# Nanobody variants against a polymerase nucleotidyl transferase domain-containing protein

The target is a polymerase nucleotidyl transferase domain-containing protein, possibly a single domain of it. The site spans hydrophobic helix surfaces, strands bearing acidic and aromatic side chains, and nearby loops.

Target sequence: MSTVRVTYFDKEAVHRALQEYVHALVERHPELEEVVLFGSLVTGTPVPGSDVDLLLILRESDRPFLERIARFLPSRFPVDVDVFPYTRAEIERMTADRNWLVCSALRTGRTLFRRSA

Starting nanobody (VHH, 126 residues): QVQLVETGGGLVQPGGSLRLSCTASGFTVFDHGMNWVRQAPGKGLEWLSGIIRGSDDTYYADSVKGRFTISRDNAKNTLYLQMNSLQPDDTAVYFCAKGGVLARPGGGQGLGFRYWGQGTQVTVSS

Folding the sequences together gives this model.
């Protein structure tokens, strides 16, 4: 059933859910500075079962990475959500180290939220 | 169609080792986060380990760190869990799950993965 009907991947419903989720994250997490959408939703090939991939850029955090993931994941969302909550310092080091995930997300991603311009 | 099939479970003595496999179809394991989760008799789901999409970055729950190793073989589209130094309280059904690496605190209805395998039983007993 999940892969038989392409009409069940409602691109607009996913974007509406994403806007609501990002809005809630921003209100709940003052340390969250940017949200970058990347992966198949940006590169143009989403299918049923496609993930939402989000790079979450934090000003700072004293929590281990896995604990951050647990704090940011949604309780309910129409598709799977994969979150990558890194601090700005971690992003800078990962970029300098040419980390594939972070560099790809920053190069091809779409910014959904940026705190203070 | 997303499908995950776990194999490799069985009966093993305390201190023994097993390697679990999870063969995926309908998606490429490299392009997604992948996780191992278990459920012991009469207990809730416990997240054990995850591997980040597009990388070799791996994470482990404290209960298995140092004893279990997650890996994947992209050519075979297969995820593995190498389990060493097994003890009776490792007895559980083990599942692989597609999705971002998760370590959910207690208090919810379990882990929020949408796609799971059928599970494979691991029994550690003398």
């Amino acid at each position: 059933m999940s892969t038989v009907r392409v009409t069940y991947f409602d691109k607009e419903a996913v974007h509406r859910a994403l806007q609501e989720y990002v809005h809630a994250l921003v209100e709940r997490h003052p340390e969250l500075e940017e949200v970058v959408l990347f992966g198949s939703l940006v590169t143009g090939t989403p299918v049923p079962g496609s993930d939402v991939d989000l790079l979450l850029i934090l000003r700072e955090s004293d929590r281990p990475f896995l604990e951050r993931i647990a704090r940011f994941l949604p309780s309910r969302f129409p598709v799977d959500v994969d979150v990558f909550p890194y601090t700005r310092a971690e992003i800078e080091r990962m970029t300098a180290d040419r980390n594939w995930l972070v560099c790809s997300a920053l190069r091809t991603g779409r910014t959904l939220f940026r705190r203070s311009a | 169609q997303v499908q995950l099939v776990e194999t490799g479970g069985g009966l093993v003595q305390p201190g023994g080792s097993l390697r679990l496999s999870c063969t995926a179809s309908g998606f490429t394991v490299f392009d997604h986060g992948m996780n191992w989760v278990r459920q012991a008799p009469g207990k809730g789901l416990e997240w054990l380990s995850g591997i980040i999409r597009g990388s070799d970055d791996t994470y482990y729950a404290d209960s298995v760190k140092g004893r279990f190793t997650i890996s994947r073989d992209n050519a075979k589209n297969t995820l593995y869990l190498q389990m060493n130094s097994l003890q009776p309280d490792d007895t559980a059904v083990y599942f692989c799950a597609k999705g971002g690496v998760l370590a959910r605190p207690g208090g919810g209805q379990g882990l929020g993965f949408r796609y799971w395998g059928q599970g494979t039983q691991v029994t550690v007993s003398s």

All structures and binding effects here are computational predictions, with no experimental measurement behind them.

In the starting design, the binder's Trp47, Tyr59 and Ala103 gather around target Leu66, and binder Ile52 lies against target Phe65 and Phe84. Binder Arg53 and Arg114 form salt bridges with target Asp53 and Asp80, respectively. Each variant is made from, and compared with, the best design so far.

## Y59P

Y59P is expected to be a weaker binder than the start. In CDR2, binder Tyr59 rests on target Phe65 and Leu66, whereas the proline variant cannot be placed reliably. Proline probably gives up useful aromatic packing and may also strain the backbone.

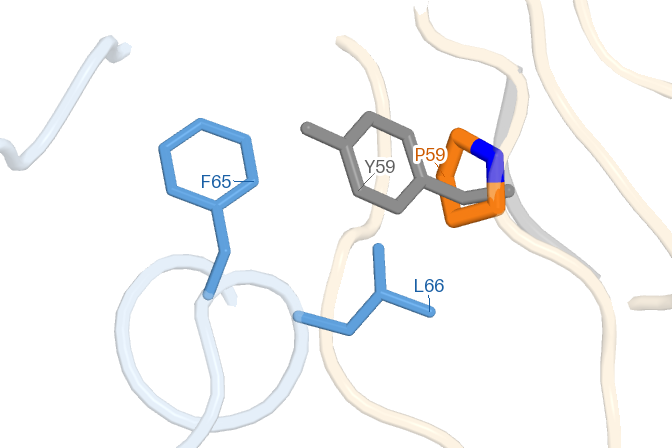
Y59P overlaid on the earlier pose beside target Phe65 and Leu66, with the old side chain gray, the new one orange and target residues blue. In every panel, a dashed line is a polar contact in that particular model; only those that persist from model to model count as bonds in the text.

## G33Y/D57Q

A weaker binder is expected from G33Y/D57Q. Binder Gly33 in CDR1 only grazes target Asp82, as binder Asp57 in CDR2 does target Asn99. The variant has no dependable pose. Tyrosine may be too large for the glycine's space, but the two changes cannot be separated.

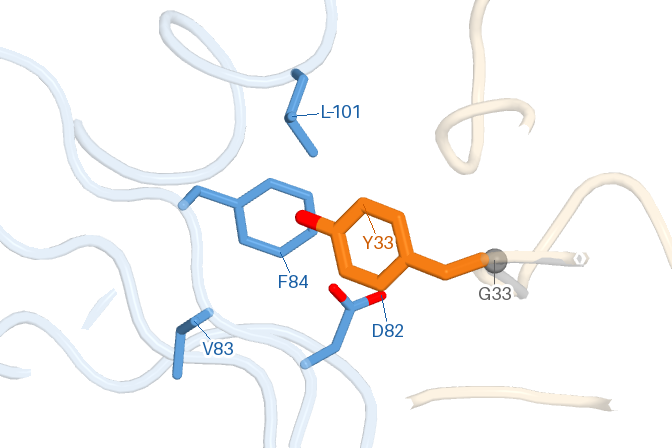
G33Y overlaid on the earlier pose, with target Asp82, Val83, Phe84 and Leu101.

## R53K/L102G

R53K/L102G is expected to be a stronger binder, and both changes carry forward. In CDR2, Lys53 keeps the arginine's salt bridge to target Asp53 and its packing on target Phe84 and Leu101, and now also lies against that aspartate. In CDR3, Leu102 brushes target Ile69 and Leu73, while glycine brushes only the former.

The binder also shifts on the target. A slimmer cation or a more flexible loop could let it settle better, though neither change is tested alone.

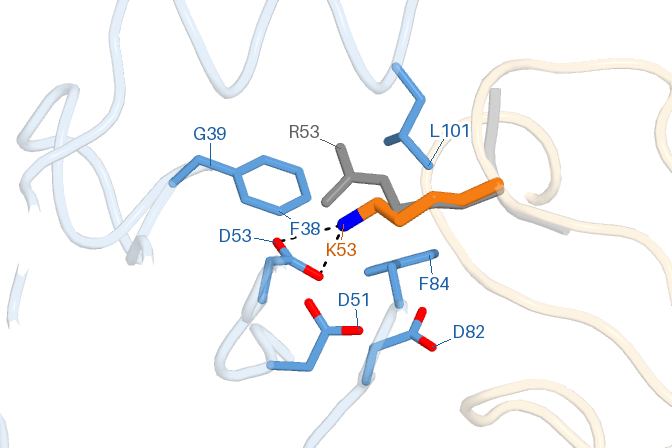
R53K among target residues including Asp53, Asp82, Phe84 and Leu101.

## G102I/Y115W

With G102I/Y115W, the design is expected to be a much weaker binder. Both CDR3 positions make only marginal contact beforehand, Gly102 with target Ile69 and Tyr115 with target Gly49 and Asp80. No trustworthy pose emerges afterward. Added bulk may disturb the loop, but the contacts do not establish a cause.

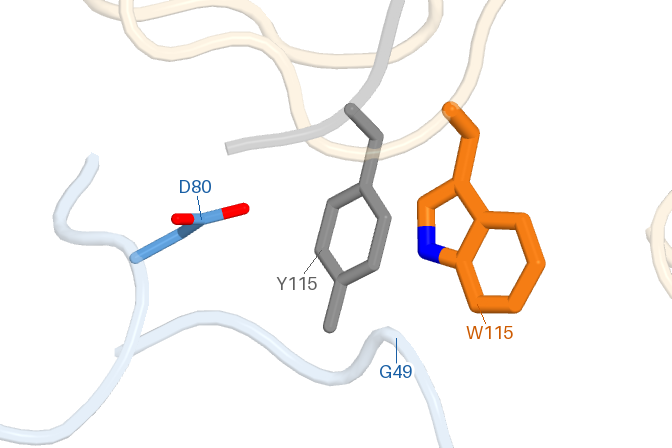
Y115W near target Gly49 and Asp80.

## D57E

D57E is expected to bind about as well as the best design so far and is not kept. Binder Asp57 skims target Met94 and Asn99, while the longer glutamate reaches a hydrogen bond with target Tyr86. Binder Phe30 also gains packing on target Trp100. These additions bring no clear predicted benefit.

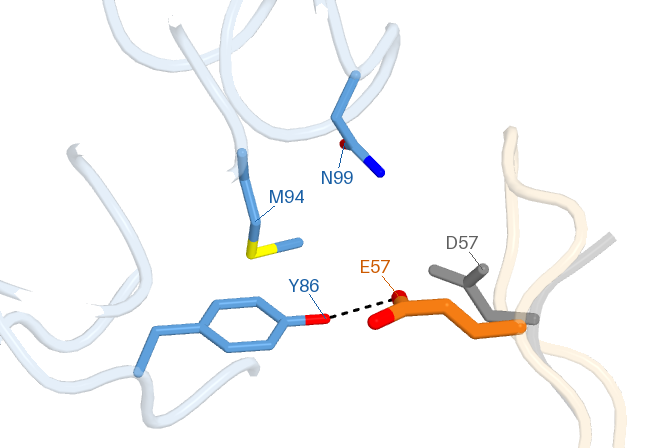
D57E with target Tyr86, Met94 and Asn99.

## K53H

K53H is expected to be a far weaker binder. Binder Lys53 pairs its charge with target Asp53 and lays its chain along target Phe84 and Leu101; with histidine, the binding pose is uncertain. Shorter, stiffer and mostly uncharged, histidine probably cannot combine these roles as lysine and arginine do.

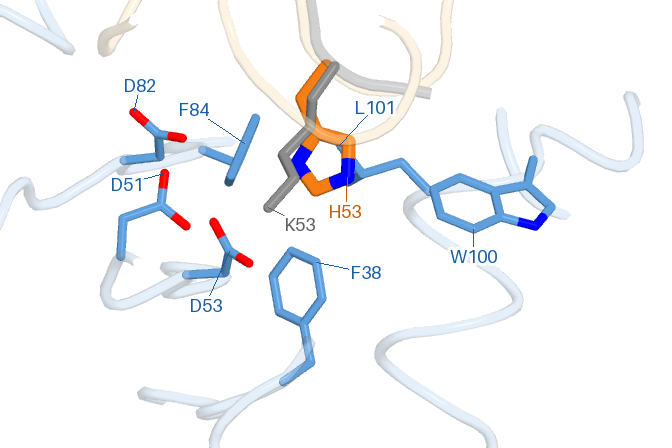
K53H with target residues including Asp53, Phe84 and Leu101.

## A103G/R114E

A much weaker binder is predicted for A103G/R114E. In CDR3, Ala103 hardly reaches target Leu73, but Arg114 forms a salt bridge with target Asp80, packs on it and on target Val79, and hydrogen-bonds to the backbone of target Phe77. The variant lacks a reliable pose. Repulsion between glutamate and aspartate is a plausible cause, although the new glycine may contribute.

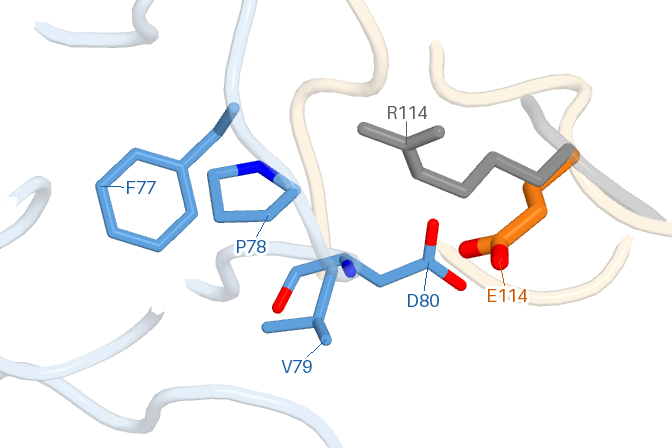
R114E overlaid on the earlier pose, with target Phe77, Pro78, Val79 and Asp80.

## V101W

V101W is expected to make the nanobody a much weaker binder. Val101 in CDR3 lightly touches target Leu66, Ile69 and Asp82, and the tryptophan variant finds no convincing placement. Light contact need not mean spare room: the indole probably does not fit between this helix and strand.

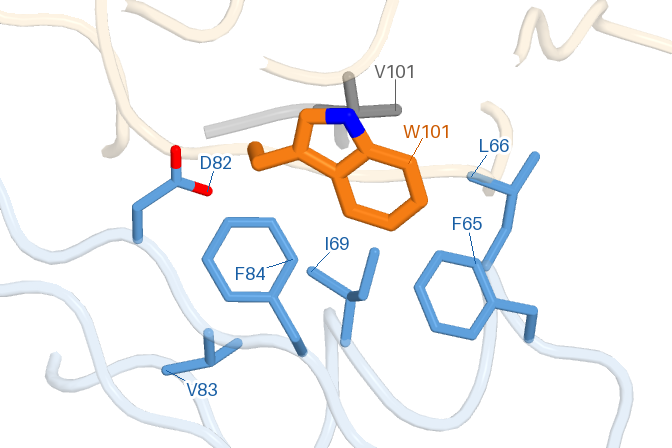
V101W overlaid on the earlier pose, with target residues including Leu66, Ile69 and Asp82.

## G100L/A103Y

The CDR3 pair G100L/A103Y is expected to give a far weaker binder. Binder Gly100 just meets target Val81 and Asp82, and binder Ala103 just meets target Leu73. Enlarging both leaves the pose unresolved. Crowding is possible, but this variant cannot show which side chain is responsible.

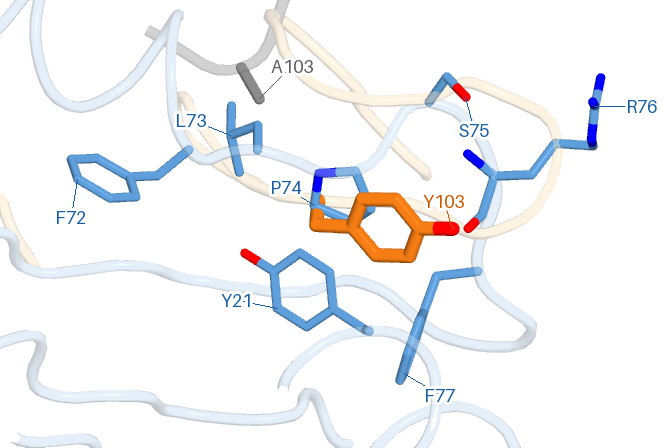
A103Y overlaid on the earlier pose, with target residues including Phe72, Leu73 and Phe77.

## G54L

G54L is expected to be a much stronger binder and becomes the best design so far. Gly54 in CDR2 scarcely contacts target Trp100. Leucine packs against target Trp100 and Leu101, and its backbone hydrogen-bonds to that of Leu101.

The pose moves, costing binder Lys53 its packing on target Asp53. Binder Lys98 and Arg114 also lose hydrogen bonds to the backbones of target Gly49 and Phe77, respectively. Covering the hydrophobic patch and pairing the backbones apparently outweigh these losses.

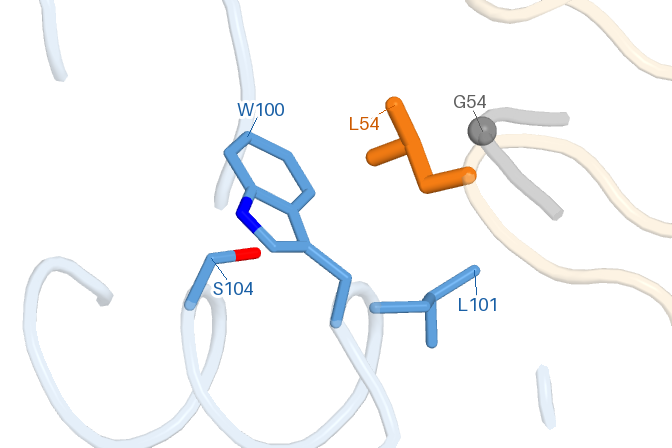
G54L with target Trp100, Leu101 and Ser104.

## R104I

The expectation for R104I is a weaker binder. Arg104 in CDR3 packs on target Leu73 and forms a salt bridge with target Asp82, while isoleucine holds no lasting contact. Binder Lys53 picks up a salt bridge to that aspartate, which seems not to replace everything the long arginine supplies.

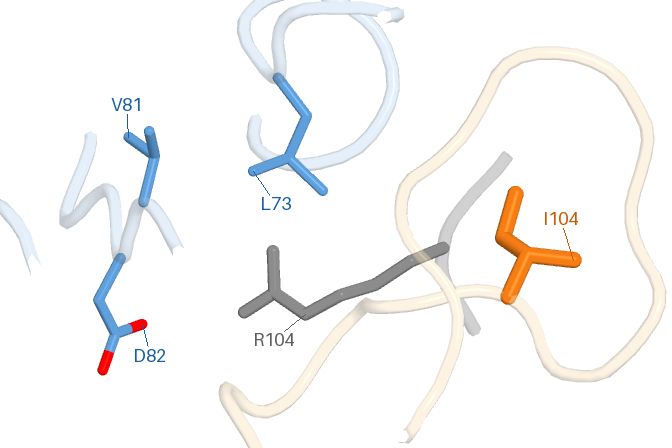
R104I with target Leu73, Val81 and Asp82.

## L54G/R104P

L54G/R104P is expected to be a much weaker binder. It removes the binder leucine that covers target Trp100 and Leu101, together with the arginine that engages target Leu73 and Asp82. No credible pose remains, and either loss could contribute.

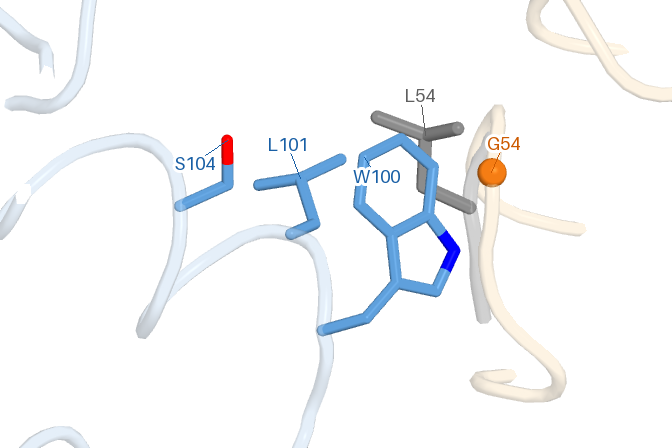
L54G beside target Trp100, Leu101 and Ser104.

## R104P/G107P

Placing two prolines in CDR3, R104P/G107P, is expected to yield a far weaker binder. Binder Pro104 trades the arginine's contacts with target Leu73 and Asp82 for packing on target Leu66. Binder Pro107 grazes target Ala70, where glycine has no steady contact.

In the shifted pose, binder Lys53 pairs with target Asp82, and binder Val101 packs on target Asp82 and Phe84. However, binder Trp47, Ile52 and Lys53 lose their packing on target Leu66, Phe65 and Leu101, respectively. The stiffened loop may pull the binder off these hydrophobic supports.

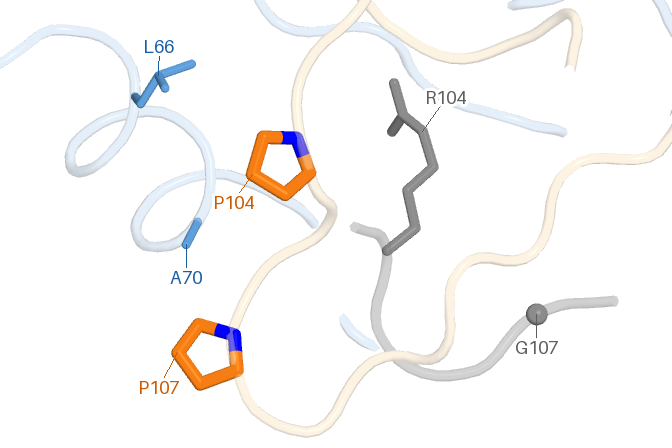
R104P/G107P with target Leu66 and Ala70, the old binder overlaid on the new pose.

## D57E/P105I

A stronger binder is expected from D57E/P105I, and both changes are kept. Binder Glu57 exchanges the aspartate's hydrogen bond to target Asn99 for a hydrogen bond and packing with target Tyr86, while binder Ser55 takes over at Asn99. In CDR3, Pro105 only skims target Leu73, whereas Ile105 sits against target Ala70. Binder Ile52 and Lys53 lose packing on target Phe65 and Leu101, respectively.

D57E alone is neutral in an earlier design with a different pose, so the gain here cannot be assigned to isoleucine alone.

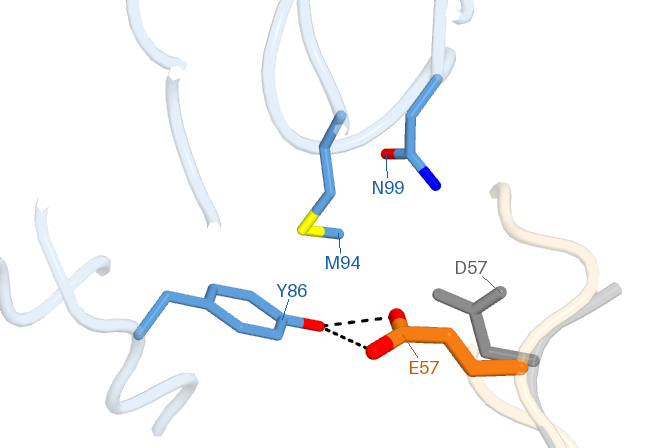
D57E near target Tyr86, Met94 and Asn99.

## L54I/R104G

L54I/R104G is expected to be a much weaker binder. Binder Ile54 still packs on target Trp100 but lacks the leucine's packing and backbone hydrogen bond with target Leu101. Binder Arg104, which by now packs on target Leu66 and hydrogen-bonds to its backbone, gives way to a glycine without stable contact.

The pose shifts, and binder Ser55 loses its bond to target Asn99 and binder Glu57 its packing on target Tyr86. New contacts from binder Lys53, Lys98 and Ile105 to target Asp53, Gly49 and Leu66, respectively, apparently fail to compensate.

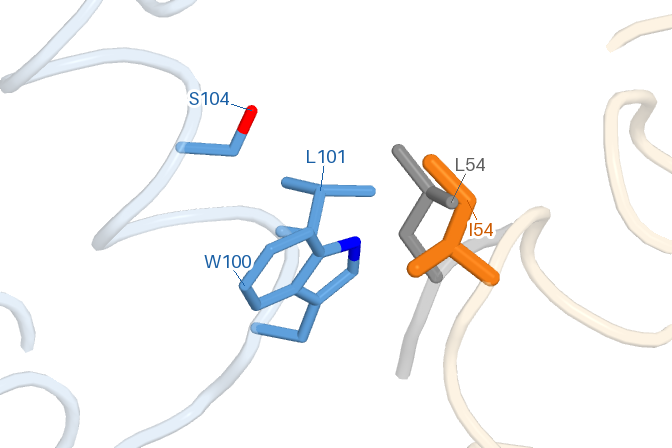
L54I with target Trp100, Leu101 and Ser104.

## L54F

With L54F, the nanobody is expected to be a weaker binder. Phenylalanine covers target Trp100 and Leu101 as leucine does, but the backbone hydrogen bond disappears. The larger ring may hold the two backbones apart, suggesting that shape matters here as well as hydrophobicity.

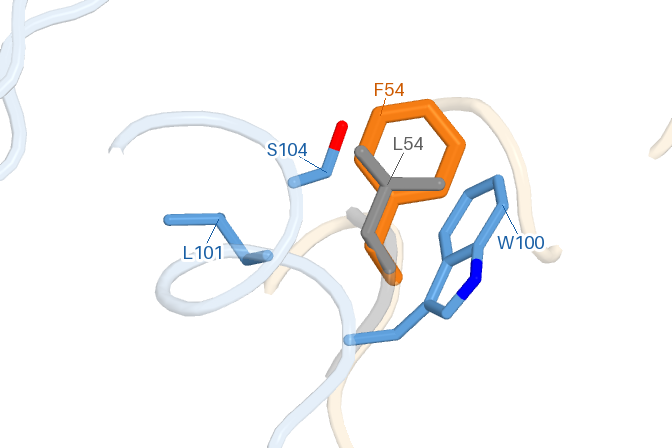
L54F with target Trp100, Leu101 and Ser104.

## L54G/I105L

A far weaker binder is expected from L54G/I105L. Binder Gly54 retains only a faint touch on target Trp100 and Leu101, without the backbone hydrogen bond, and binder Leu105 loses the isoleucine's hold on target Ala70. The pose moves, and binder Lys53 regains packing on target Leu101. The earlier G54L result suggests that removing Leu54 accounts for part of the decline.

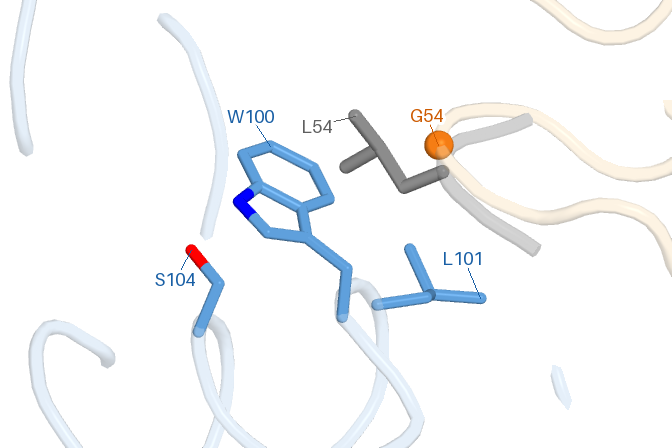
L54G near target Trp100, Leu101 and Ser104.

## Y59H/G100L

Y59H/G100L is expected to be a binder of similar strength and is not carried forward. Binder His59 preserves the tyrosine's packing on target Phe65 and Leu66. Binder Gly100 merely grazes target Asp82, while leucine packs on target Ile69, Leu73, Asp82 and Phe84. The pose shifts, and binder Ile52 returns to target Phe65. The contacts do not explain why the extra packing brings no predicted gain.

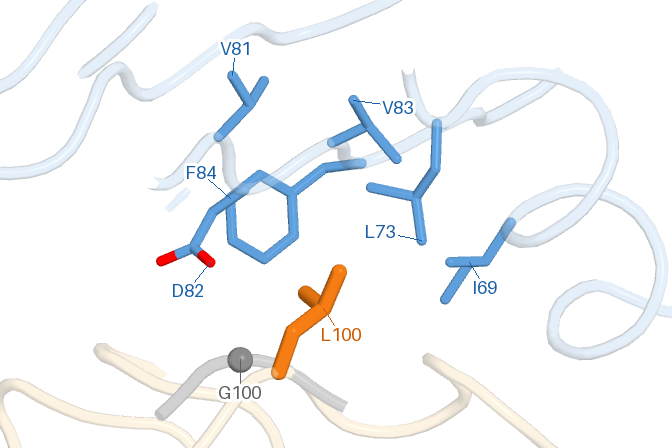
G100L among target residues including Ile69, Leu73, Asp82 and Phe84.

## R53K/G54L/D57E/L102G/P105I

The best design overall carries these five changes and is expected to be a much stronger binder than the start, with a confidently predicted interface.

Final sequence: QVQLVETGGGLVQPGGSLRLSCTASGFTVFDHGMNWVRQAPGKGLEWLSGIIKLSDETYYADSVKGRFTISRDNAKNTLYLQMNSLQPDDTAVYFCAKGGVGARIGGGQGLGFRYWGQGTQVTVSS

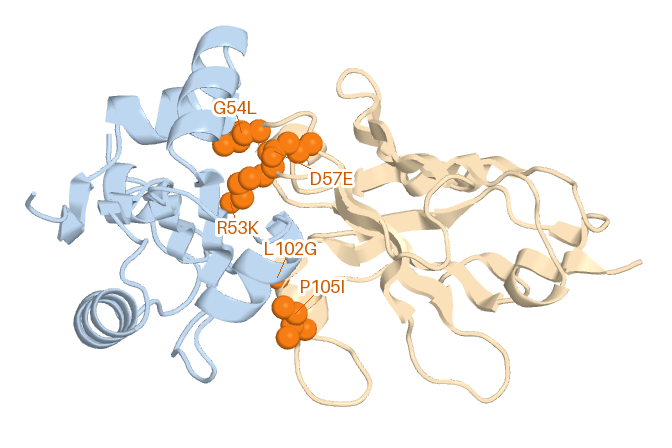
The final complex, with the target pale blue, the binder pale orange and side chains that differ from the start as orange spheres.

The predictions favor an interface anchored by CDR2. The clearest preference is leucine at binder position 54, covering target Trp100 and Leu101 while allowing a backbone hydrogen bond. Binder position 53 suits a long cation that reaches target Asp53 and, with binder Ile52, packs on target Phe84. Around these, binder Phe30, Ser55 and Glu57 meet target Trp100, Asn99 and Tyr86, respectively.

Target Leu66 draws hydrophobic packing from binder Trp47, Val101 and an aromatic residue at 59, with binder Ile105 nearby on target Ala70. Arginine is favored at binder position 104, which also engages target Leu66, and probably at 114, opposite target Asp80.

In the binder, the predictions argue against histidine at 53, glycine or phenylalanine at 54, proline at 59, tryptophan at 101 and isoleucine at 104. Glutamate at 114, added CDR3 prolines and bulk at 102 or 103 also look unfavorable, though that evidence comes only from paired changes.